The target is Small ubiquitin-related modifier from Euechinoidea: MTTEHKEVKPSNEHVQLKVTGDDGSTISFKIRRRTKLAKLMDAYREKQGLRGQLRFRYDGQPVNEDDTPESLEMEDEDQLEAYQEQTGGRG

The starting nanobody, numbered sequentially rather than by an antibody scheme: QVQLQESGGGLVQAGGSLRLSCATSTHTSSLYSLAWFRQAPGKEREFVAVLYVSVGYTDYANSVKNRFTISRDNAKNTVYLQMNSLKPEDTAVYYCAARLRPGYSVLSYRFYNWGQGTQVTVSS

Modelled complex:
């Protein structure tokens, strides 16, 4: 048994992810581990009616268009944060 | 290019249920989103429900939330709208719509391929 090496779930397996907006609301998605997170981010932007000025973070790090749940080692019920590009306003 | 054909419309009494079907010419798994819209006489076409295919997320207009359910059957290349607790206000022509690519919003109508529509009439 190689517990230190490649206990990676199959790439076609789904993971349930939560996106929390800056208003505290949460939306859940069910996405295959190899699906680009761009698809999740685009769906969230469409639901919010925004022009794509939203940014996303996972574990404090920016989420890029080509990232996948697999590449970021996401697990079921993990959470992403969505926020406006100018969050915090003009200070 | 996706061709869409709705069926299942008809006359139903208030409080009743109806399920609309929409056959797509393309595998539903290859689509970005599937949606239902409706248009009552003298009114603009309005959003009813959307399904974002690869991310398993659905959303609904407030007026139909908890009464309508959008779903799909991959084996049949079909999208459904289950309509429960129907009200006379739900009377409209219902249109199936599909999109291959993201738009700026669910209301960006120019990016959808549209069906011909099916009439739903809810009587008192």
């Amino acid at each position: 048994m190689t517990t230190e090496h490649k206990e990676v779930k199959p790439s076609n397996e789904h993971v349930q992810l939560k996106v929390t907006g800056d208003d505290g609301s949460t939306i859940s998605f069910k996405i295959r581990r190899r699906t680009k997170l761009a698809k999740l981010m685009d769906a969230y932007r469409e639901k919010q009616g925004l022009r794509g000025q939203l940014r996303f973070r996972y574990d404090g790090q920016p989420v890029n268009e080509d990232d996948t749940p697999e590449s970021l080692e996401m697990e079921d019920e993990d959470q992403l944060e969505a926020y406006q590009e100018q969050t915090g306003g003009r200070g | 290019q996706v061709q869409l054909q709705e069926s299942g419309g008809g006359l139903v009494q208030a409080g009743g249920s109806l399920r609309l079907s929409c056959a797509t010419s393309t595998h539903t798994s290859s689509l970005y989103s599937l949606a239902w819209f409706r248009q009552a006489p003298g009114k603009e076409r309005e959003f009813v429900a959307v399904l974002y295919v690869s991310v398993g997320y659905t959303d609904y207009a407030n007026s139909v939330k908890n009464r309508f359910t959008i779903s799909r059957d991959n084996a049949k290349n079909t999208v459904y709208l289950q309509m429960n607790s129907l009200k006379p206000e739900d009377t409209a022509v219902y249109y199936c719509a599909a999109r291959l690519r993201p738009g700026y919003s669910v209301l960006s109508y120019r990016f959808y391929n549209w069906g011909q529509g099916t009439q739903v009439t809810v009587s008192s």

All structures and binding effects here, however plausible, are computed rather than measured.

## Variant 1: Y52N and Y57F

Two mutations fall in the binder's CDR2: Y to N at position 52 and Y to F at position 57. Y52 rests against the target's A43 and E46, hydrogen bonding to the latter, while Y57 contacts target I27, F29 and K47. The variant is predicted to bind worse, and its placement is uncertain. N may be too short to replace the ring, but either mutation could be responsible.

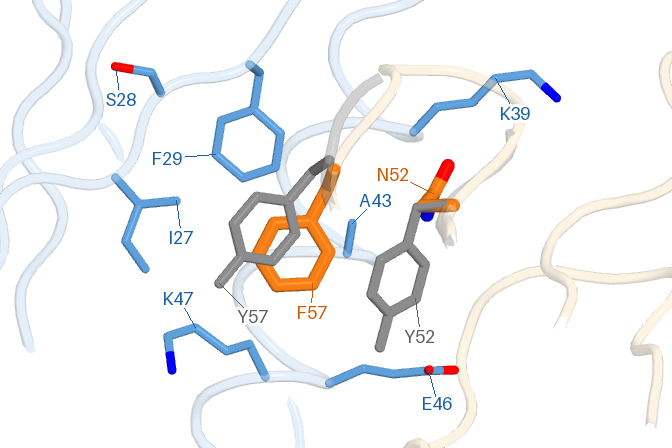
Y52N and Y57F overlaid on the parent's pose near target F29, A43 and E46, with old side chains gray, new ones orange and target residues blue. Each close-up shows one of several predicted models, with close polar atoms joined by dashes; the text follows the consensus of the predictions, so the two can differ.

## Variant 2: S54I and P102F

The binder changes from S to I at position 54, which grazes target residues including T35 and K39, and from P to F at position 102, a CDR3 residue lying against target D42. The predicted effect is negative. No reliable complex emerges, perhaps because both replacements put hydrophobic bulk beside charged residues.

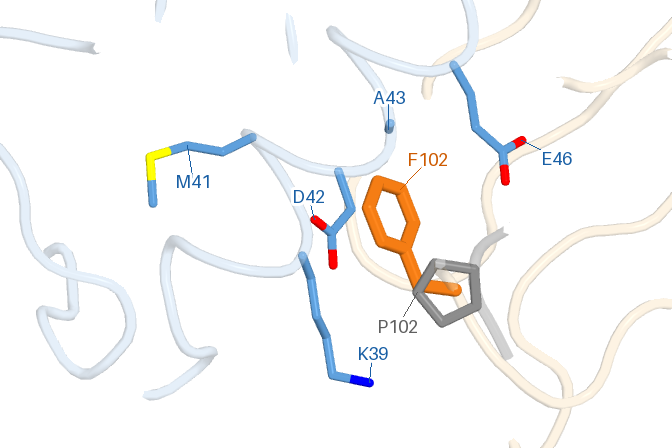
P102F overlaid on the parent's pose near target D42.

## Variant 3: S54I and V55I

Here S to I at position 54 accompanies V to I at position 55. Binder V55 nestles among target F29, I31, K39 and L40, and its backbone hydrogen bonds to that of K30. This is expected to be a weaker binder, with no dependable pose. Two larger neighbors may crowd the site.

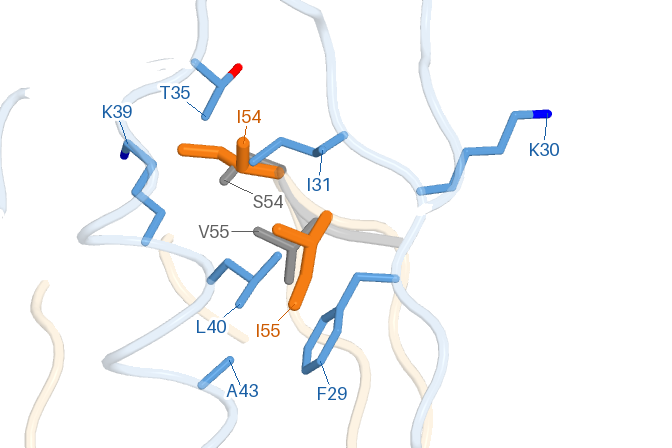
S54I and V55I overlaid on the parent's pose near target F29, K39 and L40.

## Variant 4: Y32D and Y57G

This variant changes Y to D at position 32, in CDR1, and Y to G at position 57. Binder Y32 contacts target E46 and hydrogen bonds to the A43 backbone, while Y57 covers I27, F29 and K47. The pair is predicted to be harmful, and the pose is unresolved. Plausibly, D is repelled by the acidic target helix and G leaves hydrophobic surface uncovered.

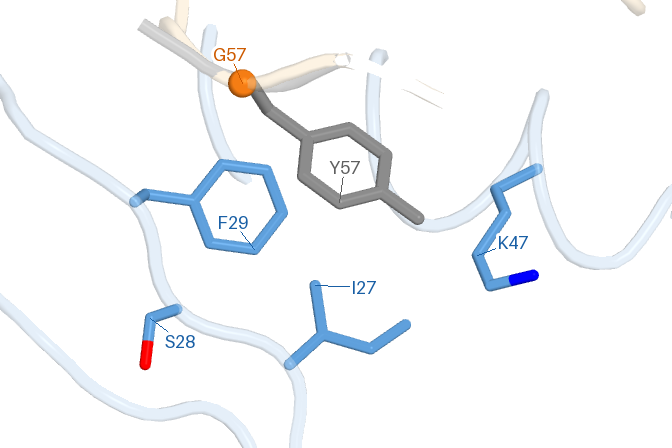
Y57G overlaid on the parent's pose near target I27, F29 and K47.

## Variant 5: Y32F

Changing Y to F at position 32 removes only the hydroxyl from the binder residue that meets target A43 and E46. The variant is predicted to bind better and becomes the parent sequence. The hydrogen bond disappears, and the ring now lies against target D42 and A43. A snug nonpolar fit may be worth more here than a hydroxyl that must shed water to bond.

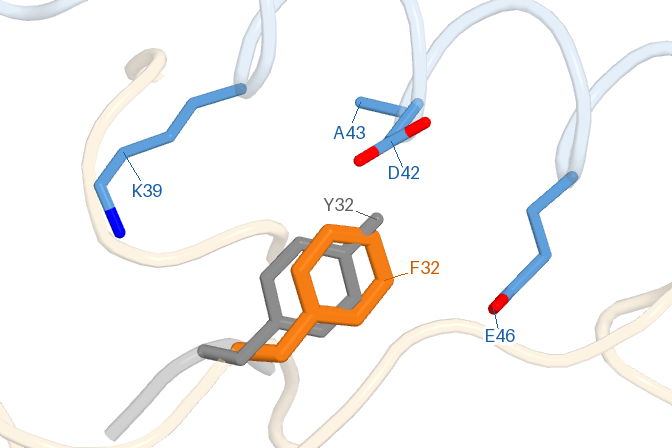
Y32F beside target D42, A43 and E46.

## Variant 6: V106Y

In CDR3, the mutation is V to Y at position 106, where the binder only brushes target E46. It is predicted to be very harmful. With no trustworthy pose, the cause is unclear, though a large ring could disturb the loop.

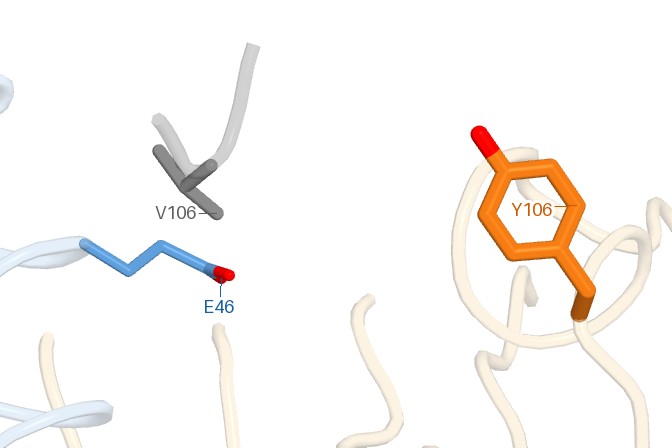
V106Y overlaid on the parent's pose near target E46.

## Variant 7: Y52V and G103L

The mutations are Y to V at position 52 and G to L at position 103. Both original residues hydrogen bond to target E46, G103 through its backbone. A much weaker binder is expected, and its position is undetermined. V cannot supply the side-chain bond, and L may resist a backbone shape that glycine allows.

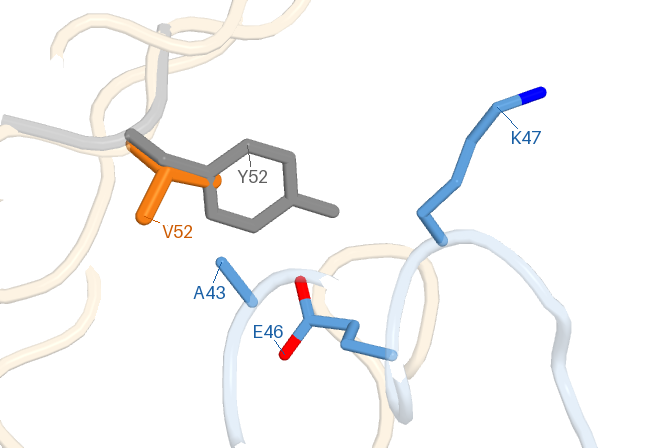
Y52V overlaid on the parent's pose near target A43, E46 and K47.

## Variant 8: Y52R and S54R

Next come Y to R at position 52, against target A43 and E46, and S to R at position 54, near target K39. The predicted effect is strongly negative, without a credible pose. Although R could in principle pair with E46, the added positive charges may be unwelcome near the target's lysines.

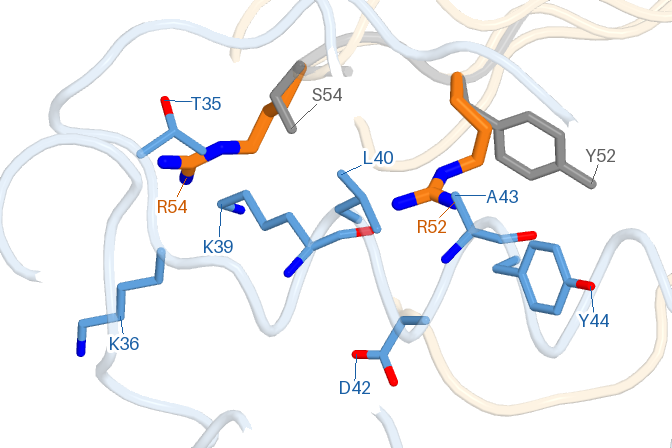
Y52R and S54R overlaid on the parent's pose near target K39, D42 and A43.

## Variant 9: Y52F

A lone change from Y to F at position 52 takes the hydroxyl off the ring contacting target A43 and E46. The variant is predicted to bind worse. F keeps both contacts but loses the hydrogen bond to E46, the likely cost. The same substitution thus has opposite predicted effects at binder positions 32 and 52.

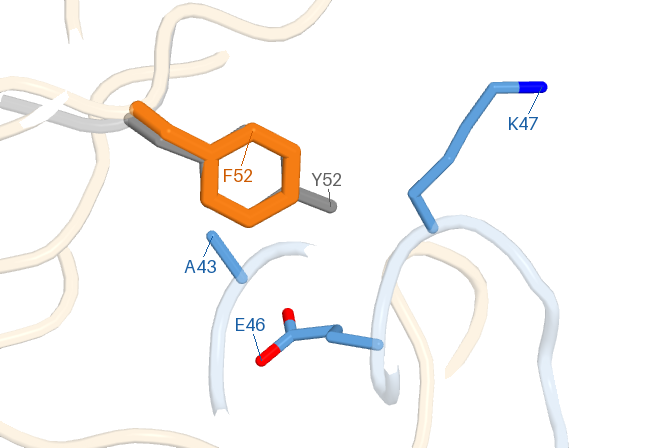
Y52F beside target A43, E46 and K47.

## Variant 10: Y52W and L107S

This variant combines Y to W at position 52, the partner of target A43 and E46, with L to S at position 107, which has no lasting target contact. It is expected to be a far weaker binder, and no convincing complex forms. W may fit poorly in this setting, or L107 may support the binder's own CDR3.

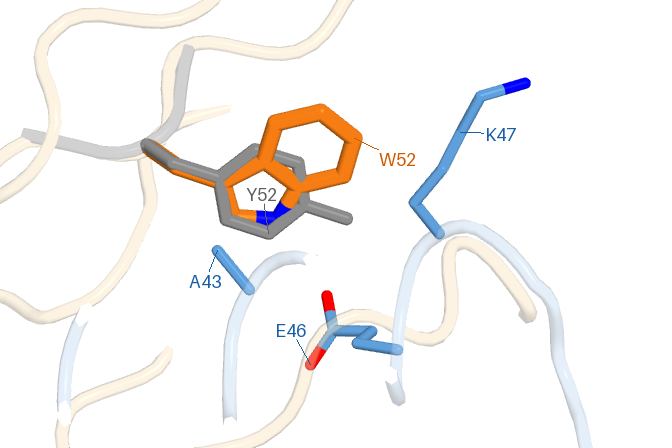
Y52W overlaid on the parent's pose near target A43, E46 and K47.

## Variant 11: S54A and Y112L

The binder changes from S to A at position 54 and from Y to L at position 112, sites that lightly touch target K39 and E46, respectively. Together these are predicted to be harmful. A54 now presses against K39, but binder V55 loses that contact and L112 makes no consistent one. The losses may outweigh the gain.

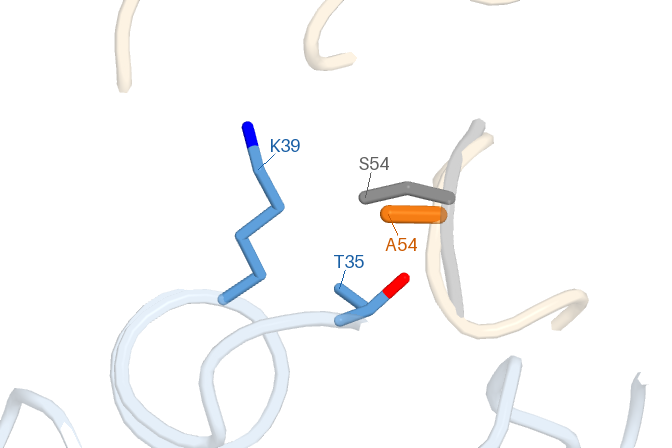
S54A beside target T35 and K39.

## Variant 12: S54D and G56N

CDR2 receives S to D at position 54, near target K39, and G to N at position 56, whose backbone hydrogen bonds to that of target K30. The predicted effect is positive, and both mutations enter the parent sequence. D54 forms a salt bridge with K39, while N56 leans against K30 and retains a bond to its backbone. Charge pairing is a likely contributor, though neither mutation is tested alone.

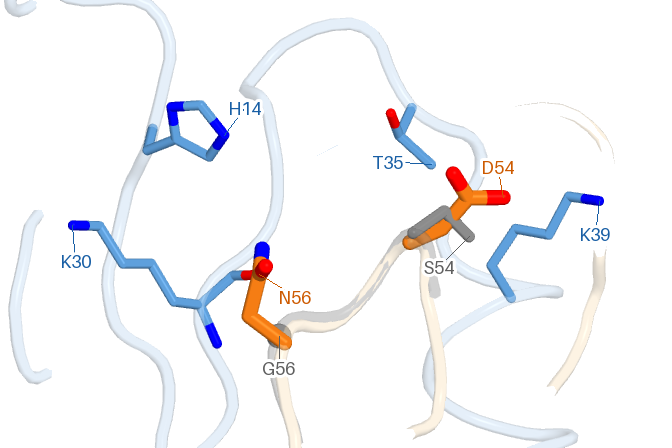
S54D and G56N beside target K30 and K39.

## Variant 13: F32R and N56S

The mutations are F to R at position 32, against target D42 and A43, and N to S at position 56, against target K30. This variant is predicted to bind much worse, and its pose is uncertain. A flexible, charged chain may be a poor substitute for the ring, and the shorter S may offer less contact.

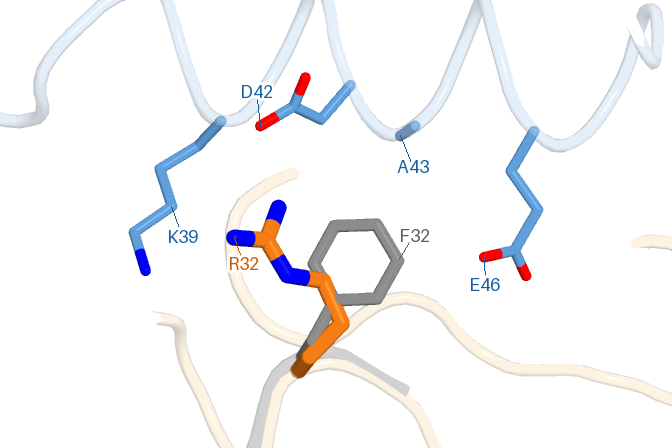
F32R overlaid on the parent's pose near target D42 and A43.

## Variant 14: D54T and S105N

Here D to T at position 54 alters the salt-bridge partner of target K39, while S to N at position 105 alters a residue skimming target E46 and G49. A weaker binder is expected. T54 makes only faint contacts and N105 adds nothing new, pointing to the lost salt bridge as the probable cause.

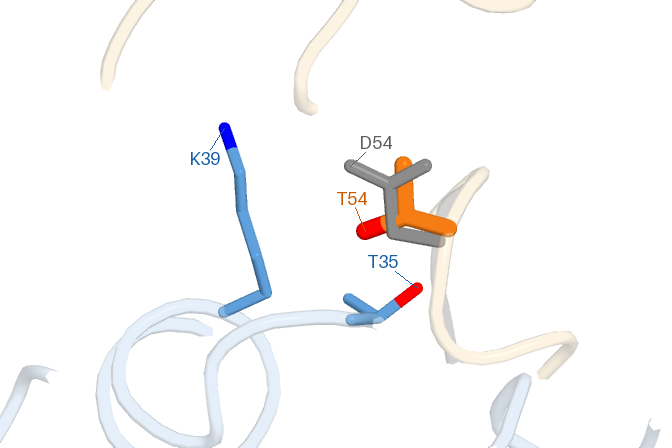
D54T beside target T35 and K39.

## Variant 15: F32K and D54G

This variant has F to K at position 32, facing target D42 and A43, and D to G at position 54, facing target K39. The combination is predicted to be very harmful. The complex cannot be modelled reliably, but giving up both the ring and the acidic group is a plausible explanation.

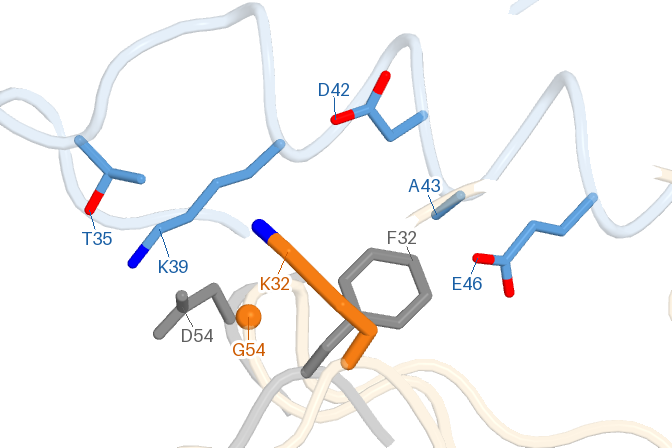
F32K and D54G near target K39, D42 and A43.

## Variant 16: Y52W and V106I

The binder changes from Y to W at position 52, which contacts target A43 and bonds to E46, and from V to I at position 106, on the fringe of E46. The variant is predicted to bind better and becomes the parent sequence. W52 preserves those interactions and also reaches target K47, while I106 just grazes E46 and K47. W probably suits the site by pairing a broader ring with a hydrogen-bond donor. Variant 10 also carries W52, so its poor result may reflect L107S or the different parent sequence.

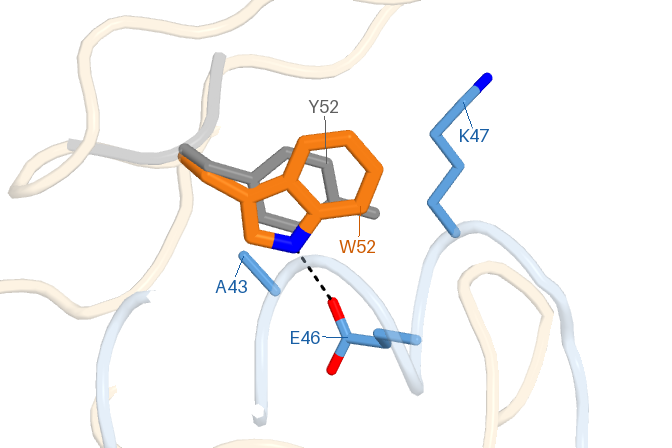
Y52W beside target A43, E46 and K47.

## Variant 17: N56Q

The mutation N to Q at position 56 lengthens the binder residue bonded to the backbone of target K30. It is predicted to be harmless but no improvement, so N stays. Q lies along K30 and hydrogen bonds to target H14 instead, apparently an even trade.

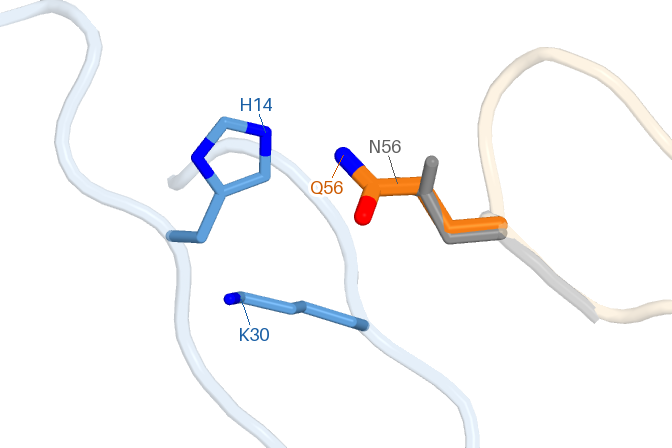
N56Q beside target H14 and K30.

## What the predictions favor

The best design is variant 16, carrying Y32F, Y52W, S54D, G56N and V106I. It has a confidently modelled interface and is predicted to bind far better than the starting nanobody.

Its sequence is: QVQLQESGGGLVQAGGSLRLSCATSTHTSSLFSLAWFRQAPGKEREFVAVLWVDVNYTDYANSVKNRFTISRDNAKNTVYLQMNSLKPEDTAVYYCAARLRPGYSILSYRFYNWGQGTQVTVSS

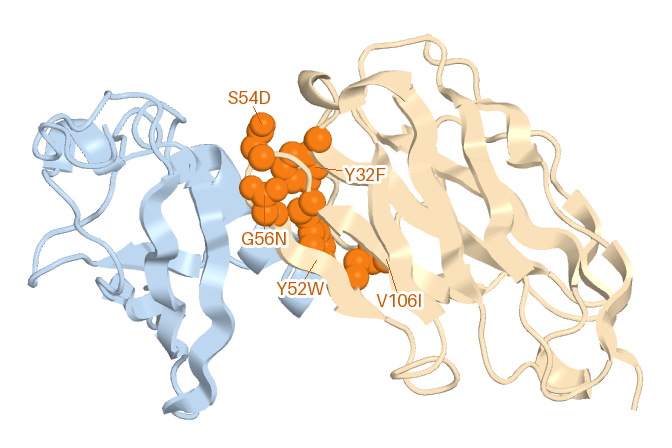
The final complex, with the target pale blue, the binder pale orange and mutated side chains as orange spheres.

The predictions favor a binder that grips the target's K39–K47 helix and the neighboring strand, mainly through CDR2. On the binder, they favor F at 32, an aromatic hydrogen-bond donor at 52 facing target E46, and D at 54 opposite target K39. Position 56 accepts either N or Q.

Several original binder contacts persist, though none is tested alone. V55 and Y57 cover the hydrophobic surface around target F29, D59 and R99 form salt bridges with target K47 and E46, P102 meets target D42, and the G103 backbone bonds to E46. Binder Y104 also contacts target R51 in the final model.

The predictions argue against losing the donor at binder position 52 or placing Y at 106. Less certainly, because the evidence comes from paired mutations, they disfavor charge at 32, bulky or positive residues at 54, and replacing P102, G103 or L107.